The target is a DUF5721 family protein from Lachnospiraceae.

Target sequence: MTSLTIADIKDFTGKLFLAEVFDNFLTTEAEFSTTFQVTLDGHLLEREKDCPDEYVRWKKIRPLAFQIIKGKQLPKSFHIVFKLAGENVPRTLQSMGVPFTEEDVAGLYLNIRYENHQIYCVTGCSLRTFSLDKSLEKEWDEVIKRFLRHHQIPFEEA

Starting nanobody, numbered sequentially along the chain: EVQLQASGGGLVQAGGSLRLSCAASGRTFGIFVMAWFRQAPGKEREFVTAIRRDDGYTSYTDSVKGRFTISRDNAKNTVYLEMNSLKPEDTAVYYCATQLYPKSQHDYEPEVYDYWGQGTQVTVSS

In silico complex, binder last:
């Protein structure tokens, strides 16, 4: 797990709410605190025959999320929980070189937190097996850093 | 903020059973893991069991496997611990804890939990 502080909040919120940068992530949940509070549960209530997703994609949520937060000022706070989509897990694990298969991995997560006038990207992962090996956690941190750099999102490491 | 209320503890003879419950209230949206830890007098707090939201995966410390069962009622934001074949070594204060968002692959580490209940005493007499 790592916590990355976003250097340019205005640029990041444009990429998050108005661009397609995060669109392929699954969204497990989101919470926005403006003058009122909105919570979004990303669980899909109906499974489509040919769709393995258990959660809605950010692409579908993003226009709604933008309507919630738009205005002269940023909201008081928000938190968005992204999960790496299932079709991307095998390729990502292969690039990591870790001793885990996709069956071992319950999820690879990216938390976006805005609070106290700062945005944090907080990584997370979950295994279906017991292991003292922290390599998945460490390699996922590096994948997220490369993702942010690829999209020209400057950050500071905690 | 999440408030956790643990209950169901008490005095029981060895070989007996107890059922603990932990009800979450307040900001309960996003509860990802609910867990039980225990602390005997003079010892460090130790992991007992956890249940995850995403796939319902359960984990247990070795000394309770086959005797303890964790379950979760997501509609009530409540976790239960069914404790059977109790031993004097199970005597401790039992704490429930929650992780709001997925952070670490190691549910047994207390540092990954955001909120803690006050605990409930379990005493197993010989």
């Amino acid at each position: 797990m790592t916590s990355l502080t976003i250097a340019d909040i205005k640029d990041f919120t444009g990429k998050l709410f108005l661009a397609e940068v995060f669109d392929n992530f699954l969204t497990t949940e989101a919470e926005f605190s403006t003058t009122f509070q909105v919570t979004l549960d990303g669980h899909l209530l109906e499974r489509e025959k040919d769709c393995p997703d258990e959660y809605v994609r950010w692409k579908k949520i993003r226009p709604l999320a933008f309507q919630i937060i738009k205005g002269k000022q940023l909201p008081k706070s928000f938190h968005i929980v992204f999960k790496l989509a299932g079709e991307n897990v095998p390729r990502t694990l292969q690039s990591m070189g870790v001793p885990f298969t996709e069956e071992d991995v319950a999820g690879l997560y990216l938390n976006i937190r805005y609070e106290n006038h700062q945005i944090y990207c907080v990584t997370g992962c979950s295994l279906r097996t017991f292991s003292l090996d922290k390599s998945l956690e460490k390699e996922w941190d590096e994948v997220i850093k490369r993702f942010l750099r690829h999209h020209q999102i400057p950050f500071e490491e905690a | 903020e999440v408030q956790l209320q643990a209950s169901g503890g008490g005095l029981v003879q060895a070989g007996g059973s107890l059922r603990l419950s932990c009800a979450a209230s307040g900001r309960t949206f996003g509860i990802f893991v609910m867990a039980w830890f225990r602390q005997a007098p003079g010892k460090e707090r130790e992991f007992v069991t956890a249940i995850r939201r995403d796939d319902g995966y359960t984990s247990y410390t070795d000394s309770v496997k086959g005797r303890f069962t964790i379950s979760r009622d997501n509609a009530k934001n409540t976790v239960y611990l069914e404790m059977n074949s109790l031993k004097p070594e199970d005597t401790a204060v039992y704490y429930c804890a929650t992780q709001l968002y997925p952070k670490s692959q190691h549910d047994y580490e207390p540092e990954v939990y955001d909120y803690w209940g006050q605990g409930t005493q379990v005493t197993v007499s010989s």

Every gain, loss or lack of change described here, like every structure, is a computed estimate rather than a measurement.

The first candidate combines F29Y and Y57E. The binder's Phe29, in CDR1, rests against target Glu29, Thr39 and Leu40, while Tyr57, in CDR2, lies along target Arg128 and hydrogen-bonds to its backbone. In silico, the pair greatly underperforms the starting design, which remains the parent sequence. The nanobody can no longer be placed reliably, and either the added hydroxyl or the swap of a ring for an acid could be responsible.

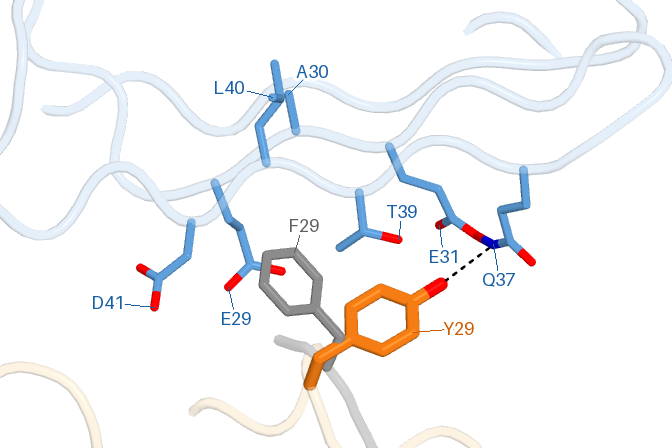
F29Y near target Glu29, Thr39 and Leu40, with the old side chain in gray, the new one in orange and target residues in blue. These views use one predicted model apiece and draw its polar contacts as dashes; the discussion ignores those that don't recur across predictions.

Next come P102L and H106F, both in CDR3. Pro102 sits against target Val81 and Tyr109, with a backbone hydrogen bond to Asn111. His106 touches target Leu132 and Lys134 and hydrogen-bonds to the Ser131 backbone. This candidate underperforms by a wide margin. No dependable binding arrangement emerges, perhaps because proline helps shape the loop, though the two effects cannot be separated.

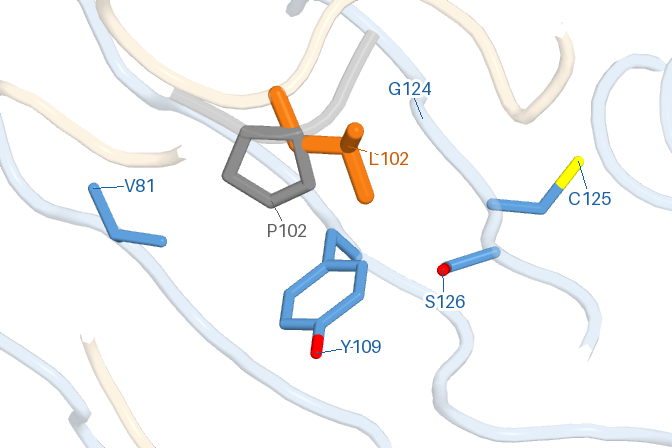
P102L beside target Val81 and Tyr109.

H106F is then paired with Y57R, replacing the histidine beside target Ser131, Leu132 and Lys134 and the tyrosine along target Arg128. The combination outperforms the starting design in silico and becomes the parent sequence.

The binder's Phe106 lies against target Leu132, Asp133, Lys134 and Glu137, while Arg57 stays against target Arg128 and hydrogen-bonds to the Leu127 backbone. Elsewhere, binder Asp54 gains a hydrogen bond to target Ser126, and binder Lys103 reaches target Val122. In exchange, binder Asp55 loses its salt bridge to target Arg128, and binder Arg52 and Gln105 lose hydrogen bonds to the target backbone. A nonpolar ring may suit the leucine and the hydrocarbon stems of its charged neighbors, but neither substitution can be credited alone.

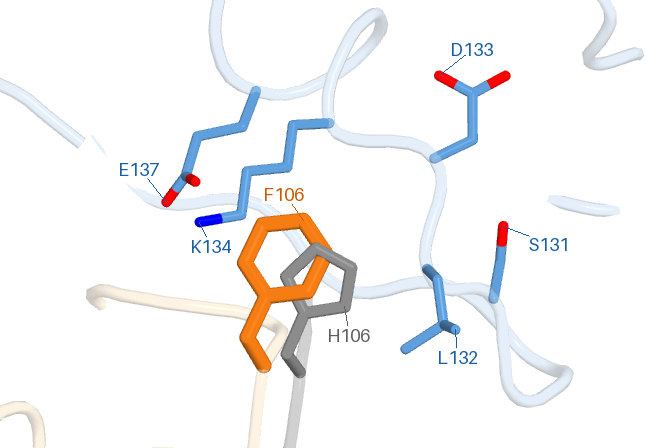
H106F among target Leu132, Asp133, Lys134 and Glu137.

Y108H changes a CDR3 tyrosine that leans on target Phe130 and Leu132. It heavily underperforms the new parent sequence. The predicted complex becomes uncertain, suggesting that a smaller, more polar ring covers this hydrophobic patch poorly.

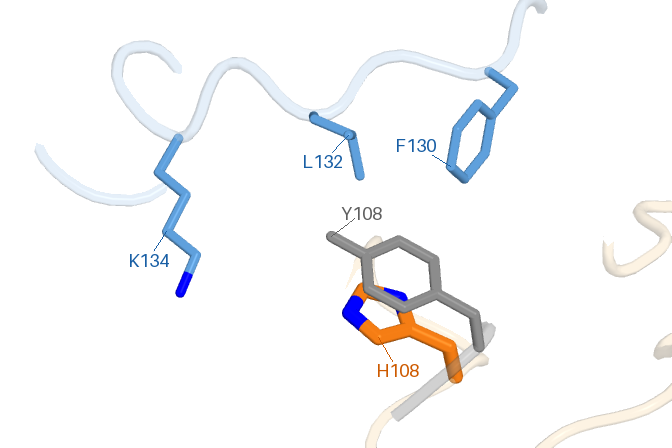
Y108H next to target Phe130, Leu132 and Lys134.

Y101K replaces another CDR3 tyrosine, which hydrogen-bonds to target Glu31 and rests on His79. The candidate underperforms sharply, with no trustworthy placement on the target. Lysine might seem a natural partner for glutamate, but a flexible charged chain apparently cannot stand in for the flat ring and its hydroxyl.

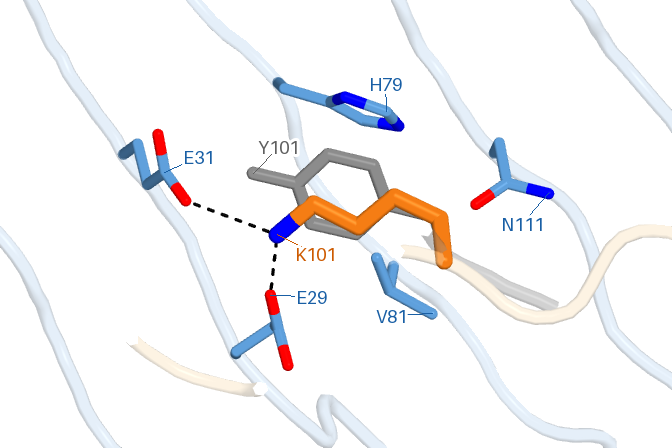
Y101K near target Glu31, His79 and Val81.

Another candidate couples Y101K with P102Q, altering both the tyrosine at target Glu31 and His79 and the proline at target Val81, Tyr109 and Asn111. It underperforms the parent sequence in silico. The nanobody is modelled in a different orientation, where Lys101 has no consistent partner and Gln102 touches target Pro90. The milder loss than with Y101K alone therefore probably does not reflect a repair of the original interface.

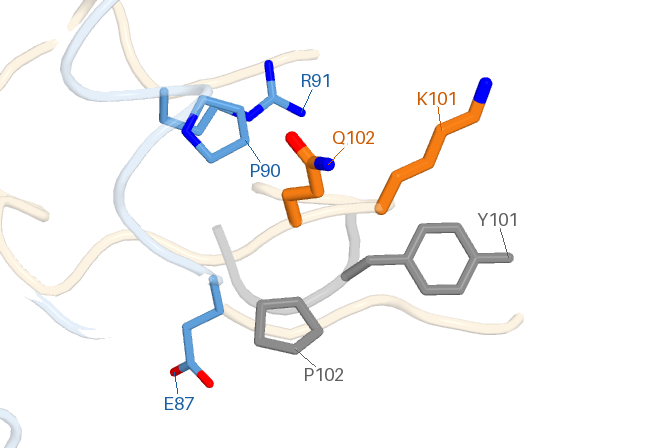
P102Q and Y101K near target Glu87, Pro90 and Arg91, with the old binder laid onto the new pose.

P102N changes only that proline, with its contacts to target Val81 and Tyr109 and backbone bond to Asn111. It underperforms by a large margin and leaves the binding mode unresolved. Every replacement tried here gives up proline's compact ring and backbone restraint, so shape and rigidity are plausible requirements.

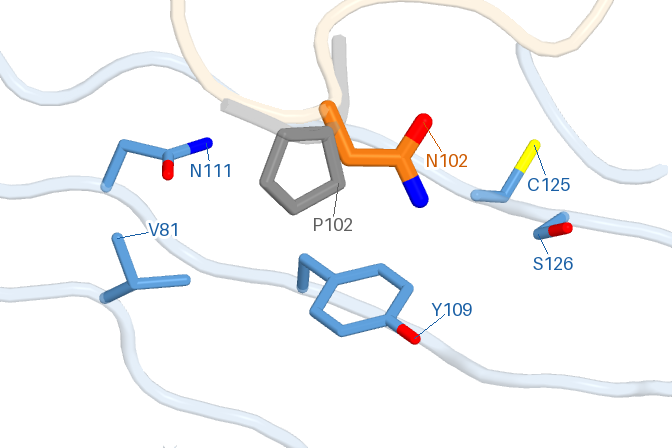
P102N beside target Val81, Tyr109 and Asn111.

In CDR1, R27L replaces an arginine that forms a salt bridge with target Glu31. The result strongly underperforms the parent sequence. No convincing complex is predicted, likely because leucine offers neither the charge nor the reach to pair with the glutamate.

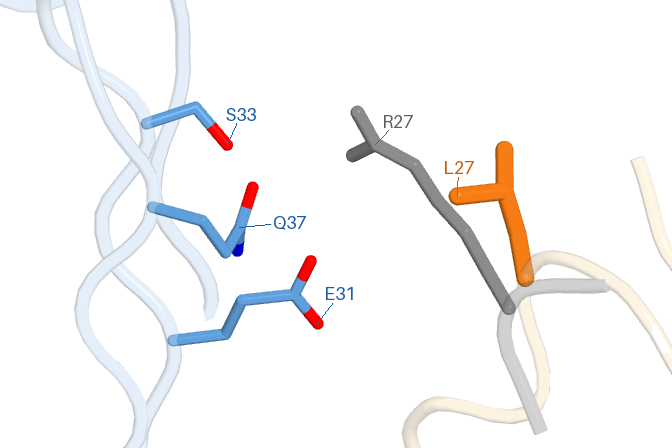
R27L near target Glu31, Ser33 and Gln37, with the variant laid onto the earlier design's pose.

Y101W and F106Y each exchange one aromatic for another. Binder Tyr101 meets target Glu31 and His79, and binder Phe106 covers target Leu132 through Lys134 and Glu137. Together the substitutions underperform severely in silico. With no reliable structure, the cause stays open: tryptophan may be too bulky, or the new hydroxyl at 106 poorly accommodated.

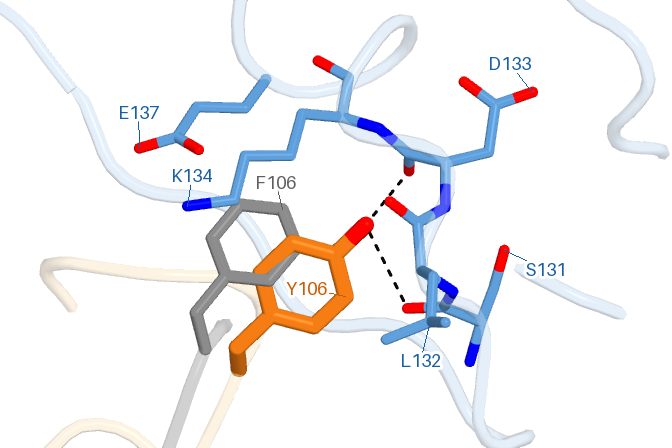
F106Y among target Leu132, Asp133, Lys134 and Glu137.

R53K alters a CDR2 arginine that is salt-bridged to target Glu29. This candidate outperforms the parent sequence and takes its place, carrying Y57R and H106F along. Lys53 makes the same salt bridge, so the contacts do not explain the predicted gain. Its smaller charged tip may simply fit more easily.

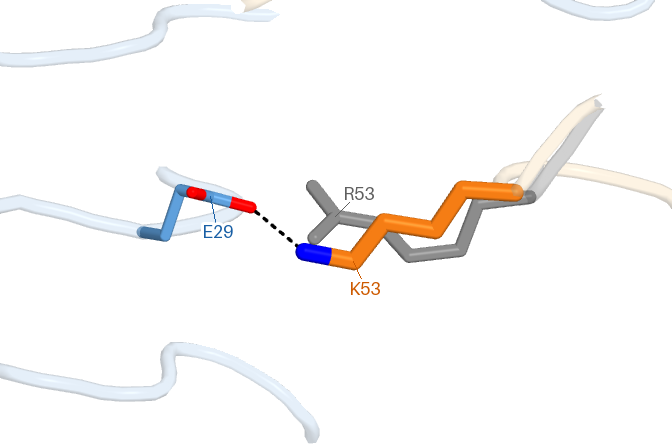
R53K facing target Glu29.

The next candidate carries D54Y and Q105M. Asp54, in CDR2, hydrogen-bonds to target Tyr109 and Ser126, and Gln105, in CDR3, lies against target Cys125 and Leu127. The pair greatly underperforms the updated parent sequence. Its position on the target is uncertain, and although losing aspartate's hydrogen bonds is a plausible cause, this comparison cannot assign blame.

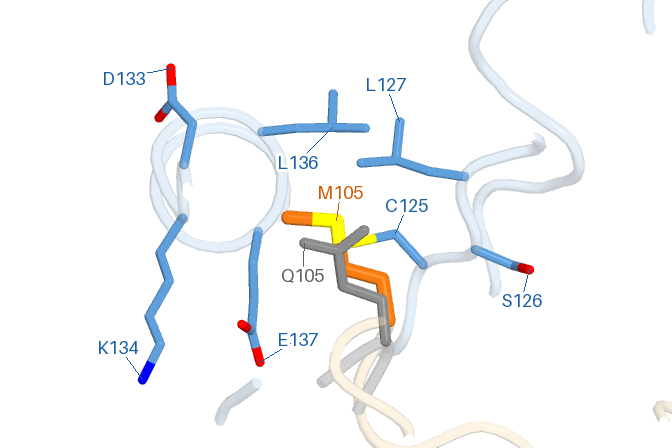
Q105M near target Cys125, Leu127 and Glu137.

R27F and E109D change the binder arginine paired with target Glu31 and a CDR3 glutamate that only grazes target Lys134. In silico, the candidate underperforms by a long way and finds no well-defined placement. As with R27L, removing the positive charge opposite target Glu31 is a likely explanation, although the shorter acid at 109 may contribute.

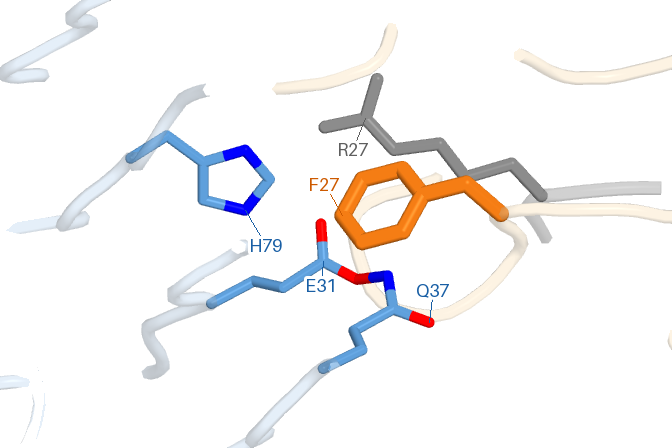
R27F near target Glu31, Gln37 and His79.

F29K arrives together with S104F. Binder Phe29 rests on target Glu29 and Thr39, while Ser104, in CDR3, brushes target Met1, Cys125 and Glu137. This combination underperforms heavily, and the prediction settles on no clear complex. Lysine may fail to replace the ring's broad surface, or phenylalanine may crowd a space that suits serine.

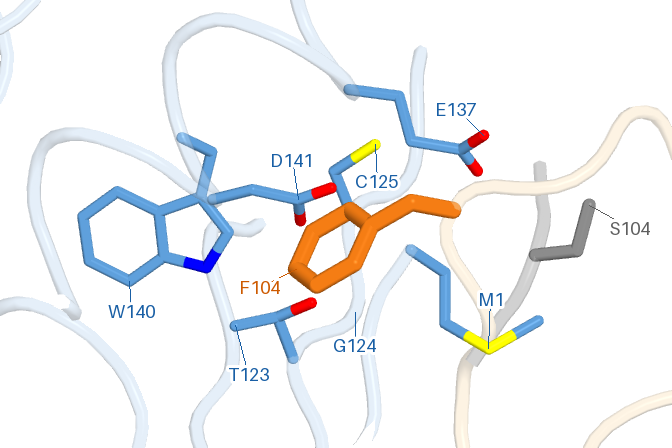
S104F near target Met1, Cys125 and Glu137, with the variant laid onto the earlier design's pose.

D54Y is next combined with Y101N. Binder Asp54 bonds to target Tyr109 and Ser126, and binder Tyr101 now touches target Glu29, His79 and Val81 while hydrogen-bonding to Glu31. The candidate sharply underperforms the parent sequence. No new contacts can be trusted, but both substitutions disturb hydrogen-bonding side chains, and either might be enough.

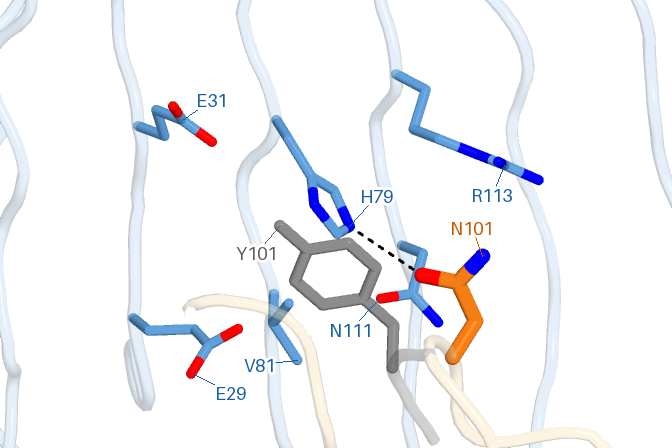
Y101N among target Glu29, Glu31, His79 and Val81.

D54Y on its own isolates the aspartate that links target Tyr109 and Ser126. It underperforms by a wide margin, again without a credible binding arrangement. A bulky ring probably cannot reproduce the short carboxylate's hydrogen bonds. This substitution could account for both earlier losses that included it, so those say little about Q105M or Y101N.

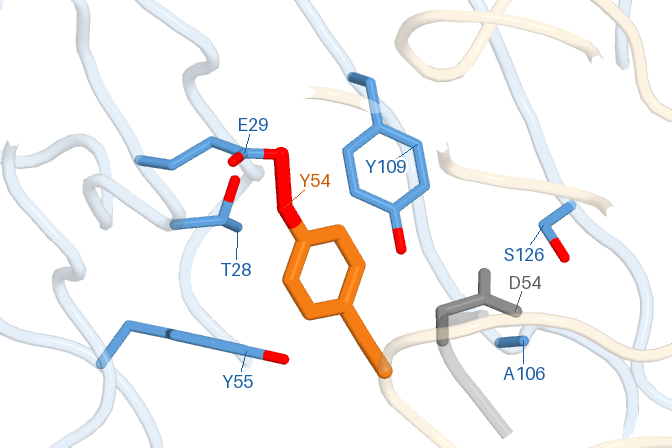
D54Y beside target Ala106, Tyr109 and Ser126.

F29I and D55W replace the binder ring on target Glu29 and Thr39 and a CDR2 aspartate that touches target Ala106. The pair strongly underperforms in silico, leaving the interface undefined. Branched isoleucine may be a poor substitute for a flat ring, or tryptophan may be too large for its site.

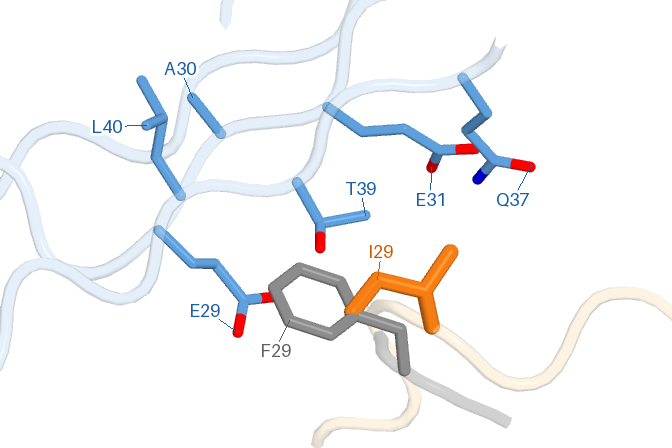
F29I near target Glu29, Glu31 and Thr39.

F32Y and R52N span two loops. Binder Phe32, in CDR1, leans against target Tyr109, and binder Arg52, in CDR2, hydrogen-bonds to target Ser126. The candidate underperforms the parent sequence by a large margin, and the modelled complex is too uncertain to interpret. Asparagine may be too short to reach the serine, or the added hydroxyl at 32 may lack room, but neither substitution is tested alone.

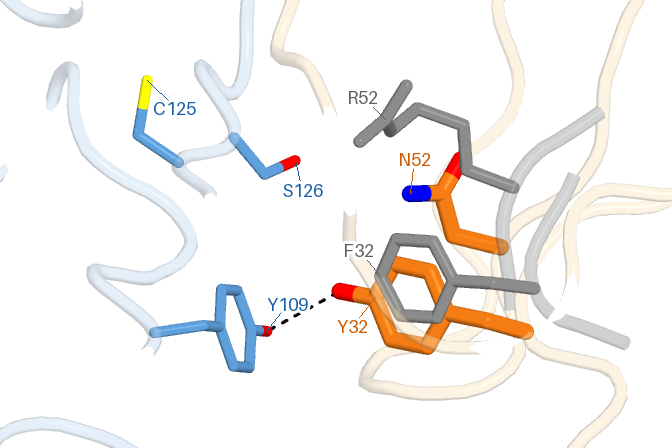
F32Y and R52N near target Tyr109, Cys125 and Ser126.

R57Y restores the starting tyrosine, here alongside Q105M. Binder Arg57 hydrogen-bonds to the backbone of target Leu127 and lies along Arg128 and Thr129, while binder Gln105 sits against target Cys125 and Leu127. This candidate greatly outperforms the parent sequence in silico, and both substitutions are kept.

Tyr57 makes a backbone-to-backbone hydrogen bond with target Leu127 and extends across Arg128, Thr129 and Phe130. Met105 keeps glutamine's partners, and binder Phe106 loses contact with target Leu132. Methionine plausibly suits the nonpolar cysteine and leucine better than an amide does, while tyrosine covers more of the loop and removes a positive charge beside target Arg128. How the gain divides between them is unknown.

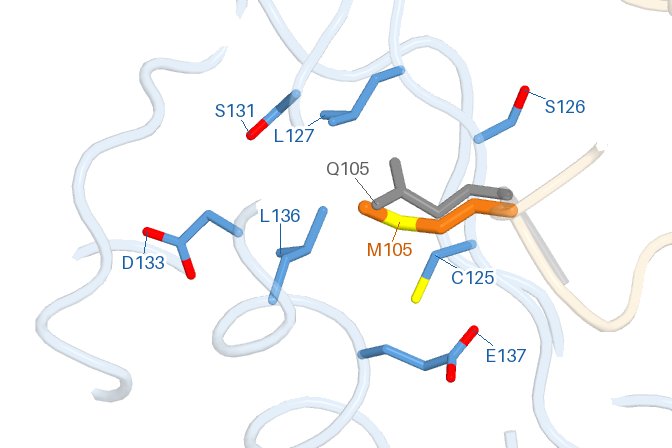
Q105M beside target Cys125, Leu127 and Leu136.

That last candidate is the best overall. It greatly outperforms the starting design in silico, and its interface is predicted with confidence. With position 57 back to tyrosine, it differs from the start by R53K, Q105M and H106F.

Final nanobody sequence: EVQLQASGGGLVQAGGSLRLSCAASGRTFGIFVMAWFRQAPGKEREFVTAIRKDDGYTSYTDSVKGRFTISRDNAKNTVYLEMNSLKPEDTAVYYCATQLYPKSMFDYEPEVYDYWGQGTQVTVSS

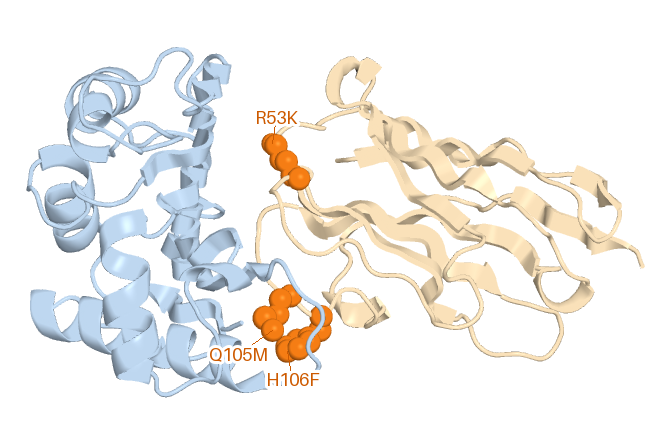
The final complex, with the target in pale blue, the binder in pale orange and the side chains that differ from the start as orange spheres.

For this target, the predictions favor a CDR3 that presents rings and nonpolar side chains. Binder Tyr101 rests on target His79 and Val81 while hydrogen-bonding to Glu31, and binder Pro102 fits against target Val81 and Tyr109. Every candidate that changes either one underperforms. Further along, the favored design has Met105 against target Cys125 and Leu127, Phe106 against target Lys134 and Glu137, and Tyr108 on target Leu132. The evidence for Met105 and Phe106 is less direct, since each arrives with a change at position 57.

In CDR1 and CDR2, the predictions favor positive charges opposite the target's two strand glutamates: Arg27 for target Glu31, and Lys53, in preference to arginine, for target Glu29. Binder Asp54 supplies a short acid that hydrogen-bonds to target Tyr109 and Ser126, and binder Arg52 shares that serine. The best design also keeps its aromatics here, with Phe29 over target Glu29 and Thr39, Phe32 on target Tyr109, and Tyr57 along target Arg128 through Phe130, although these positions are only ever varied in pairs.

The clearest things to avoid are those that underperform on their own: a nonpolar leucine at 27, a bulky tyrosine at 54, a flexible lysine at 101, asparagine in place of the proline at 102, and the smaller histidine ring at 108. Extra bulk alone does not appear to help, as candidates with larger rings at 29, 32, 55, 101 or 104 all underperform, albeit alongside second substitutions. Overall, the predictions favor keeping the salt bridges and hydrogen bonds to the target's strands, and adding nonpolar character with little change in size where CDR3 already touches the target.